Scientist: The target is a DUF6647 domain-containing protein from Paracoccaceae.

Target sequence: MRSSAAALALSLCLAPPALAGSCAGMGDLLTFIEAEGGYSVPSDCPTVDRSDLLASVPALRSQVGAFIPATGHILLAHDLDTDSTLGRSYLLHELVHAAQYRSGAQLHVRCEGELEREAYRLQTSWLRQKGEFREAMLLDWAADALGRCPGDKMAMDY

Starting minibinder: EPSEKELVKVVKSEAEKAKRLKEKEKIVASLSPESRETYDHFKKMGFSLDAVLAILDSLEKKAKRR

The two are predicted to dock like this:
Amino acid sequence: MRSSAAALALSLCLAPPALAGSCAGMGDLLTFIEAEGGYSVPSDCPTVDRSDLLASVPALRSQVGAFIPATGHILLAHDLDTDSTLGRSYLLHELVHAAQYRSGAQLHVRCEGELEREAYRLQTSWLRQKGEFREAMLLDWAADALGRCPGDKMAMDY
Amino acid sequence: EPSEKELVKVVKSEAEKAKRLKEKEKIVASLSPESRETYDHFKKMGFSLDAVLAILDSLEKKAKRR
Repeated sequence: MRSSAAALALSLCLAPPALAGSCAGMGDLLTFIEAEGGYSVPSDCPTVDRSDLLASVPALRSQVGAFIPATGHILLAHDLDTDSTLGRSYLLHELVHAAQYRSGAQLHVRCEGELEREAYRLQTSWLRQKGEFREAMLLDWAADALGRCPGDKMAMDY
Repeated sequence: EPSEKELVKVVKSEAEKAKRLKEKEKIVASLSPESRETYDHFKKMGFSLDAVLAILDSLEKKAKRR
């Protein structure tokens, strides 16, 4: 695994030991997810690793990041720049999935598409707060197209 | 040892995959400049070909409502 995991560990070493939502490199995102999505900030920081294997999984809809329910781990593409606003928004997307599965939200949806829709909507809300309105609009289109359940009709205004 | 029937099934499956890929490539080749820009953006962000085509199809259907 690449330096992202090492950088996360180094950031934890540089931060004060106070737990109060202090996960180095992602604390602002976890706070946003709590405030806007209603998912509590976790006591254990989510594990984030870098992987080249994402491009090799044809069933993935996005190959820049994935959340792995079996392990609770997040995988990011090696070249995803989580210091850029857009790149950081993709880390946010996977953190939403981690929060959904931690809280059991996946047990109360009609299909996985509803989880994706929420993750994209929180991602675009965060992007708008950062002034990235075009990127937010584009990802709202992804929410509409990819966040559907099988058999859904286009009943909504969009 | 795989039967002749099983081998025919594998060959047909590969032919179906190749045909669908050609259809997708034809769609990509015919994109309007606006659709091409959207396609390029999502491809750069690592969306799969199928995901990008689903997004473009959804946008086209919304734009064509009458």

All structures and binding effects here are computed estimates, untested by experiment.

What happens with T38V, F42V, F47K and S48N in the binder?

Colleague: That mutant is expected to be a weaker binder. Originally, Thr38 and Phe42 in helix 2 rest against the target's Trp141 and Leu138. In the following loop, Phe47 contacts the target's Tyr90, Tyr120 and Leu146, while Ser48 pairs backbones with its Arg61. The mutant has no reliable pose, but a charged lysine may suit that nonpolar patch poorly.

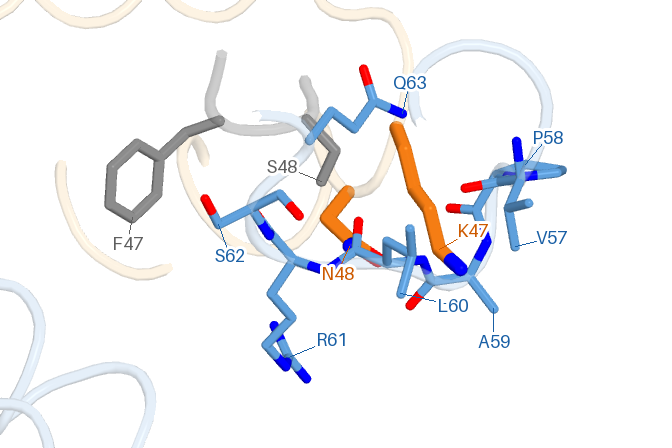
F47K and S48N overlaid on the earlier pose near the target's Arg61 and Gln63, with old side chains gray, new ones orange and target residues blue. In every panel, a dashed line is a polar contact in that particular model; the discussion ignores those that don't recur across predictions.

Scientist: What about F47H with K62R?

Colleague: The pair is predicted to be deleterious, and its placement is uncertain. Histidine keeps a ring at 47 but is more polar. Arginine keeps the charge that lets Lys62, in helix 3, form a salt bridge with the target's Asp144, though its shape differs.

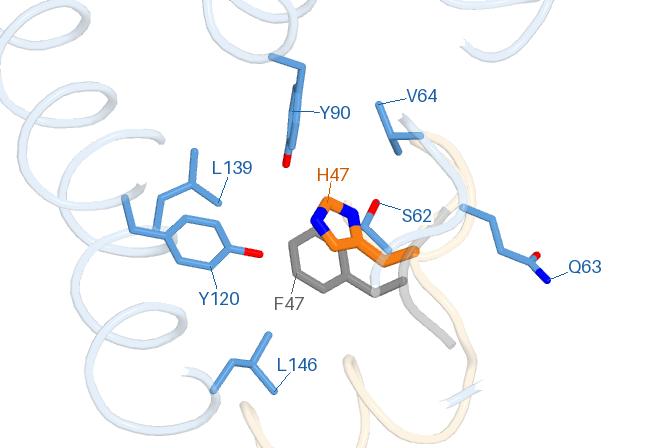
F47H beside the target's Tyr90, Tyr120 and Leu146.

Scientist: And F42M, M45L and K62I?

Colleague: Expect a weaker binder, with no dependable pose. Isoleucine cannot make Lys62's salt bridge. Met45, in helix 2, lies against the target's Leu86 and Tyr90, where branched leucine might fit differently.

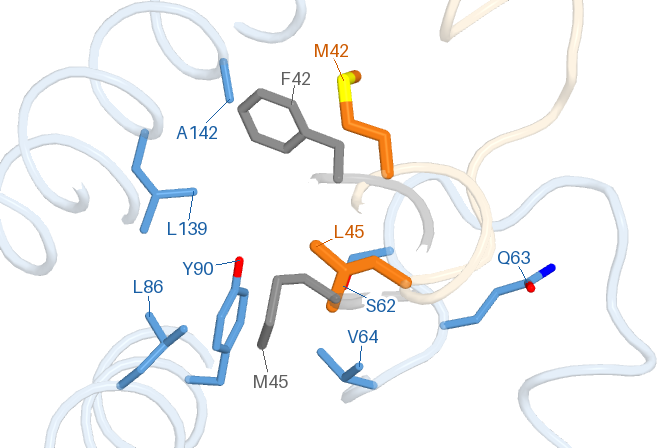
M45L and F42M overlaid on the earlier pose near the target's Leu86, Tyr90 and Leu139.

Scientist: Suppose F42M comes with S58E instead.

Colleague: This too is predicted to be deleterious. Methionine removes the ring lying on the target's Leu138, and glutamate adds length and charge in helix 3, where Ser58 only grazes the target's Ala145. Without a settled pose, the cause stays open.

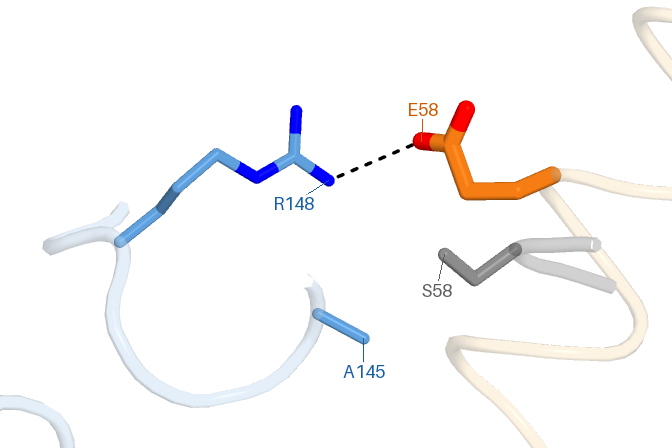
S58E near the target's Ala145 and Arg148.

Scientist: How do F42Y and S58D fare?

Colleague: They are predicted to be beneficial, and this mutant becomes the working design. Tyr42 keeps phenylalanine's contact with the target's Leu138 and adds a hydrogen bond to that residue's backbone. Asp58 sits against the target's Ala145 and forms a salt bridge with its Arg148. The binder's Met45 also trades packing on the target's Tyr90 for a backbone hydrogen bond, and gains contact with Leu138 and Leu139. Either substitution could supply the benefit.

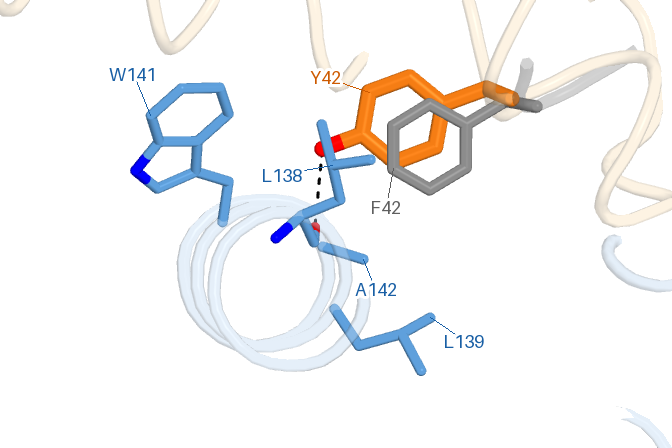
F42Y beside the target's Leu138, Leu139 and Trp141.

Scientist: What do I55Y and L59A do to that design?

Colleague: They are expected to make it a much weaker binder, with no clear pose. In helix 3, Ile55 fits against the target's Ala142, Ala145 and Leu146, and Leu59 against its Trp141. Tyrosine may crowd the first spot, while alanine may leave the second underfilled.

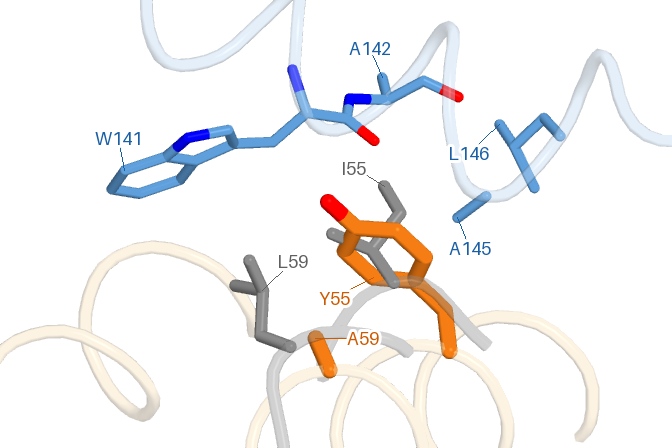
I55Y and L59A overlaid on the earlier pose near the target's Trp141, Ala142 and Leu146.

Scientist: And H41A, A54I and R65Q?

Colleague: This mutant is expected to be a stronger binder and becomes the working design. In helix 3, Ala54 only brushes the target's Ala145 and Leu146, whereas Ile54 packs against both, plausibly burying more nonpolar surface. That may outweigh the losses: in helix 2, Ala41 only skims the target's Arg134 and Leu138, giving up histidine's firmer contact with Leu138, and Lys62 stops packing on the target's Asp144, though their salt bridge remains. Position 65 has no steady contact either way.

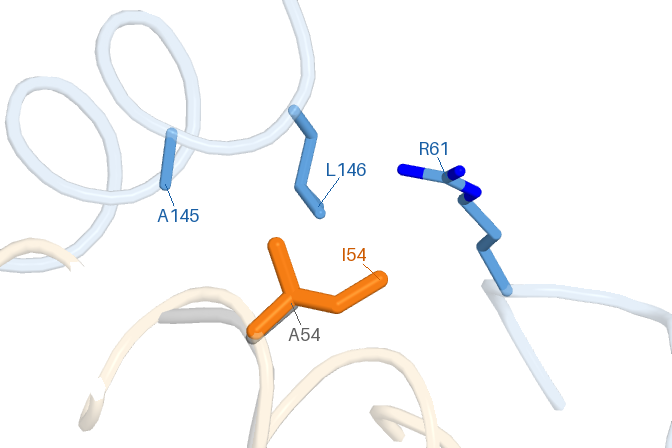
A54I beside the target's Ala145 and Leu146.

Scientist: What about A41V, F47I, L59F and K62F?

Colleague: The set is predicted to be strongly deleterious, and no pose is trustworthy. Phe47, now among the target's Tyr120, Leu139, Ala142 and Leu146, gives way to a side chain that branches close to the backbone. Position 62 also loses its salt bridge, and positions 41 and 59 grow, so several causes are possible.

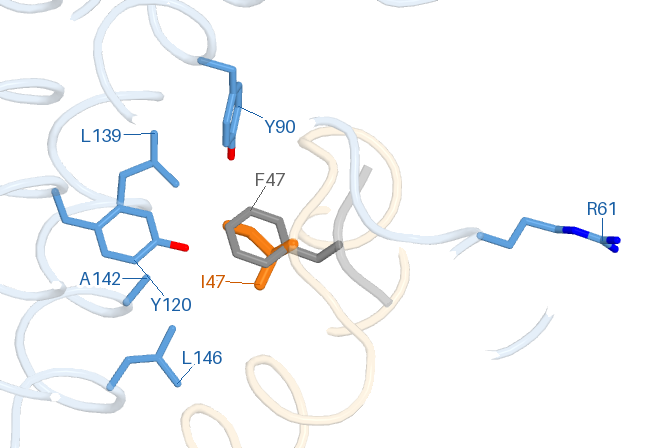
F47I among the target's Tyr120, Leu139 and Leu146.

Scientist: How about I55L and L59V?

Colleague: A far weaker binder is expected, with uncertain placement. Both remain hydrophobic, but the branching shifts at 55 and the side chain shortens at 59. I infer that the target's surface from Trp141 to Leu146 is sensitive to shape.

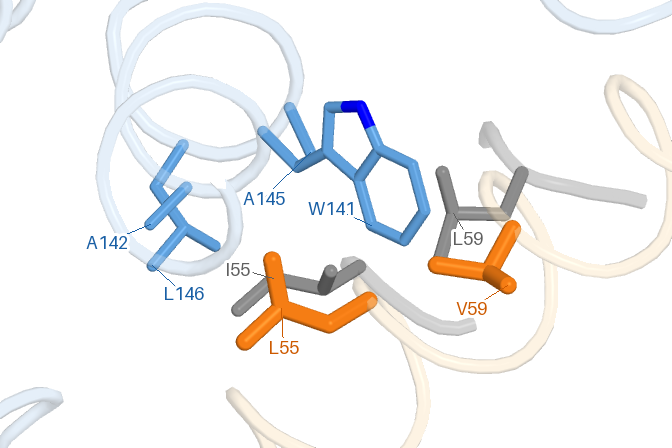
I55L and L59V near the target's Trp141, Ala142 and Leu146.

Scientist: And A41Y, Y42H and S48M?

Colleague: Together they are predicted to be highly deleterious, leaving no reliable pose. Ser48 hydrogen-bonds to the backbone of the target's Leu60 as well as pairing with Arg61, and methionine has no hydroxyl to offer. His42 may also fall short of the target backbone that Tyr42 reaches.

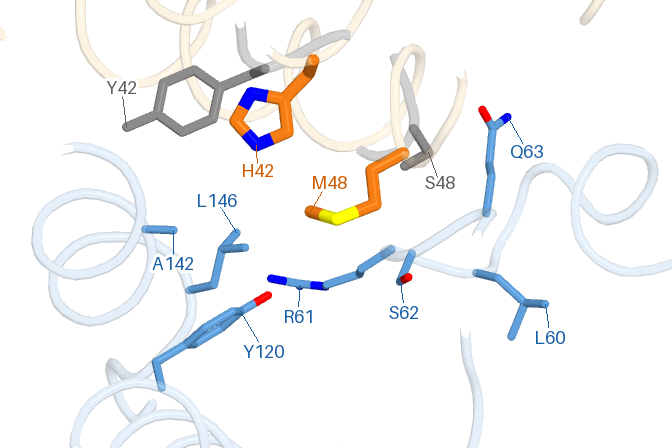
S48M and Y42H overlaid on the earlier pose near the target's Leu60, Arg61 and Ala142.

Scientist: What if S48M is paired with M45F?

Colleague: Again, expect a much weaker binder without a settled pose. Besides the loss of the serine, a rigid ring replaces flexible Met45, which nestles among the target's Leu86, Glu135, Leu138 and Leu139. Either could spoil the fit.

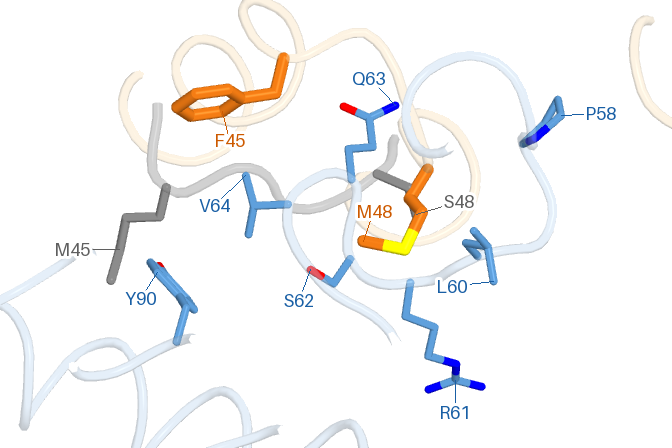
M45F and S48M overlaid on the earlier pose near the target's Arg61, Gln63 and Tyr90.

Scientist: What comes of A41M, A51R, L59K and K62R?

Colleague: They are predicted to be strongly deleterious. Met41 packs more fully on the target's Arg134 and Leu138, and Lys59 still meets its Trp141. But Arg51, in helix 3, keeps only the target's Leu146, losing alanine's contact with Arg61. Arg62 touches the target's Asp144 without the salt bridge and sits near its like-charged Arg148. The binder's Gly46 and Ser48 also lose their hydrogen bonds to the target's Gln63, Leu60 and Arg61, perhaps because the bulk at 51 pushes the loops apart.

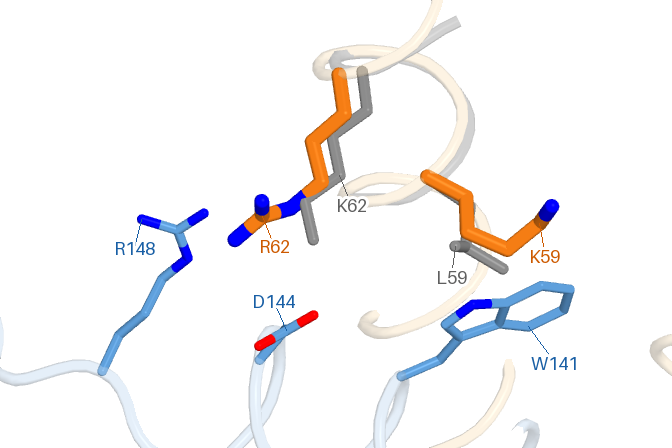
K62R and L59K near the target's Trp141, Asp144 and Arg148.

Scientist: And M45N, F47L and K62E?

Colleague: This mutant is expected to be a far weaker binder, and its pose is unresolved. Asparagine brings a short polar group into Met45's largely nonpolar surroundings, leucine removes the ring at 47, and glutamate could repel the target's Asp144. Their effects cannot be separated here.

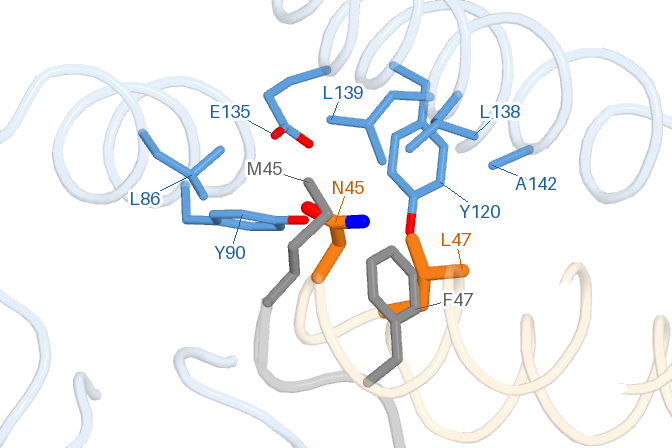
F47L and M45N near the target's Tyr90, Tyr120 and Leu139.

Scientist: What about Y42W with S48R?

Colleague: The prediction is highly deleterious, with no dependable pose. Tryptophan lacks the tyrosine hydroxyl that likely bonds to the target's Leu138, and arginine replaces a small serine with a long, positive side chain beside the target's Arg61.

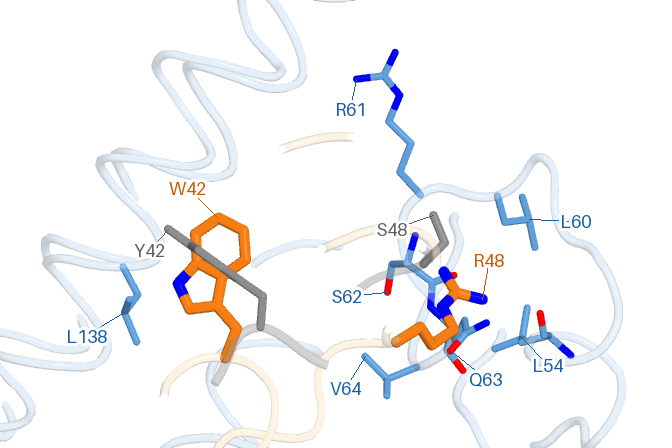
S48R and Y42W overlaid on the earlier pose near the target's Leu60, Arg61 and Leu138.

Scientist: How do A41W and M45A fare?

Colleague: They are predicted to be neutral, so the working design stays. Ala45 only grazes the target's Val64 and Tyr90, but Trp41 reaches its Leu86, Glu135, Leu138 and Leu139, the residues Met45 covered. The positions are a helical turn apart, so one large side chain seems able to stand in for the other.

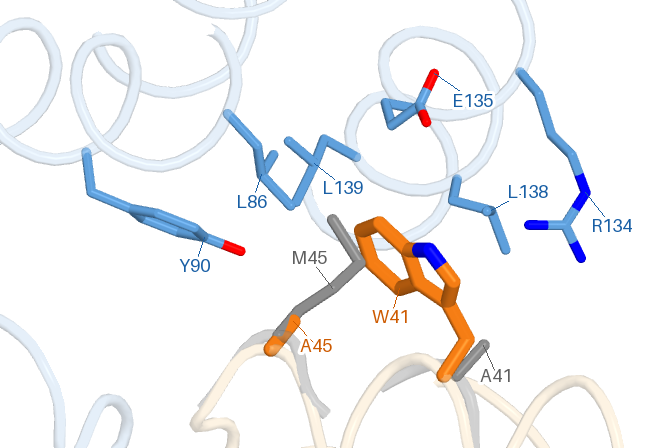
M45A and A41W near the target's Leu86, Glu135, Leu138 and Leu139.

Scientist: And Y42Q, F47M, D58E and L59N?

Colleague: Expect a much weaker binder, with no clear placement. The rings at 42 and 47 go, and polar asparagine replaces leucine against the target's Trp141. Glu58 keeps the charge but may not reproduce aspartate's geometry with the target's Arg148.

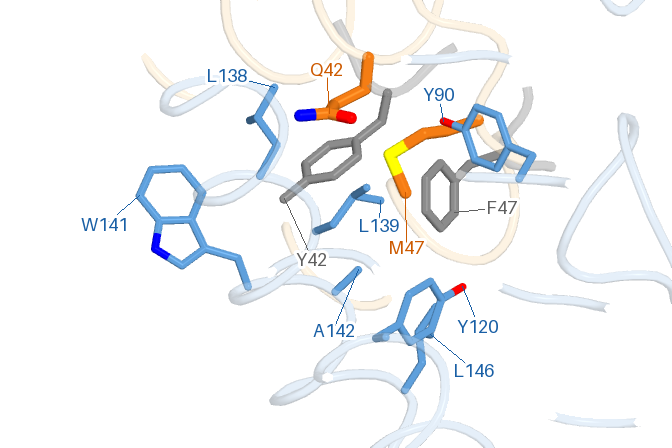
F47M and Y42Q overlaid on the earlier pose near the target's Tyr120, Leu138 and Leu146.

Scientist: What happens with L7G, S30K, T38I and F47L?

Colleague: This mutant is expected to be a stronger binder and becomes the working design. Positions 7 and 30, in helix 1, have no steady target contact before or after. Ile38 lightly touches the target's Leu138 and Trp141, where Thr38 by now has no steady contact. Leu47 trades phenylalanine's packing for glancing contacts with the target's Arg61, Ser62, Gln63, Tyr90, Tyr120 and Leu139. These contacts don't explain the gain, but they suggest that the ring is dispensable and that the earlier F47L mutant suffered from M45N or K62E.

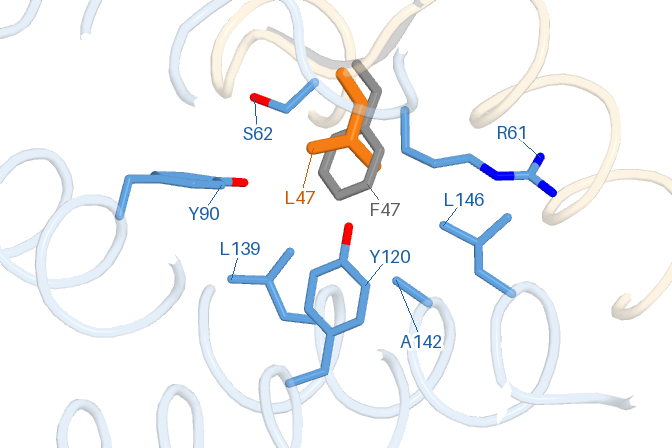
F47L among the target's Arg61, Tyr90, Tyr120 and Leu139.

Scientist: And K43D, S48F, A51L and D58L?

Colleague: They are predicted to be strongly deleterious, with no reliable pose. Ser48 and Ala51, both small and against the target's Arg61, become bulky, and Leu58 cannot form the salt bridge to its Arg148. Lys43, in helix 2, only brushes the target's Gln63, so its charge reversal is harder to judge.

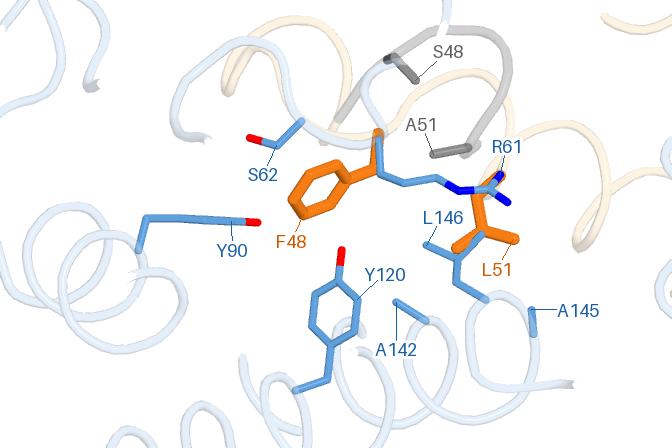
S48F and A51L overlaid on the earlier pose near the target's Arg61, Tyr120 and Leu146.

Scientist: Which design comes out best overall?

Colleague: The one carrying L7G, S30K, T38I, H41A, F42Y, F47L, A54I, S58D and R65Q. It is expected to be a much stronger binder than the start, with a confidently modeled interface.

Its sequence: EPSEKEGVKVVKSEAEKAKRLKEKEKIVAKLSPESREIYDAYKKMGLSLDAVLIILDDLEKKAKQR

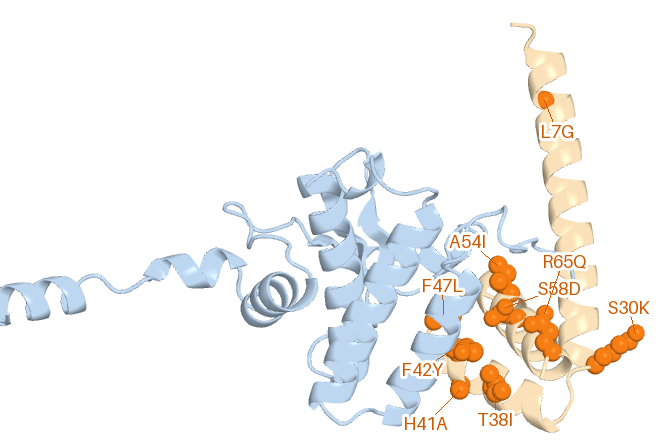
The final complex, with the target pale blue, the binder pale orange and side chains that differ from the start as orange spheres.

Scientist: So what does this target want from a binder?

Colleague: The predictions favor closely fitted nonpolar side chains bordered by polar contacts, although the substitutions come in groups, so individual preferences are inferences. The binder's Ile54, Ile55 and Leu59 cover the target's helix from Trp141 to Leu146. Tyr42 offers both a ring and a hydrogen bond to the target's Leu138. The patch around the target's Leu86 and Leu139 suits Met45, or Trp41 paired with Ala45. Leucine or phenylalanine serves at 47, and the binder's Lys24, Ile27 and Leu53 meet the target's Tyr158.

At the edges, the models favor small Gly46, Ser48 and Ala51 against the target's loop from Leu60 to Gln63, Asp58 facing its Arg148, and Lys62 facing its Asp144. They argue against bulk at 48 or 51, polar side chains at 45, 47 or 59, reshaping Ile55 and Leu59, and giving up either salt bridge.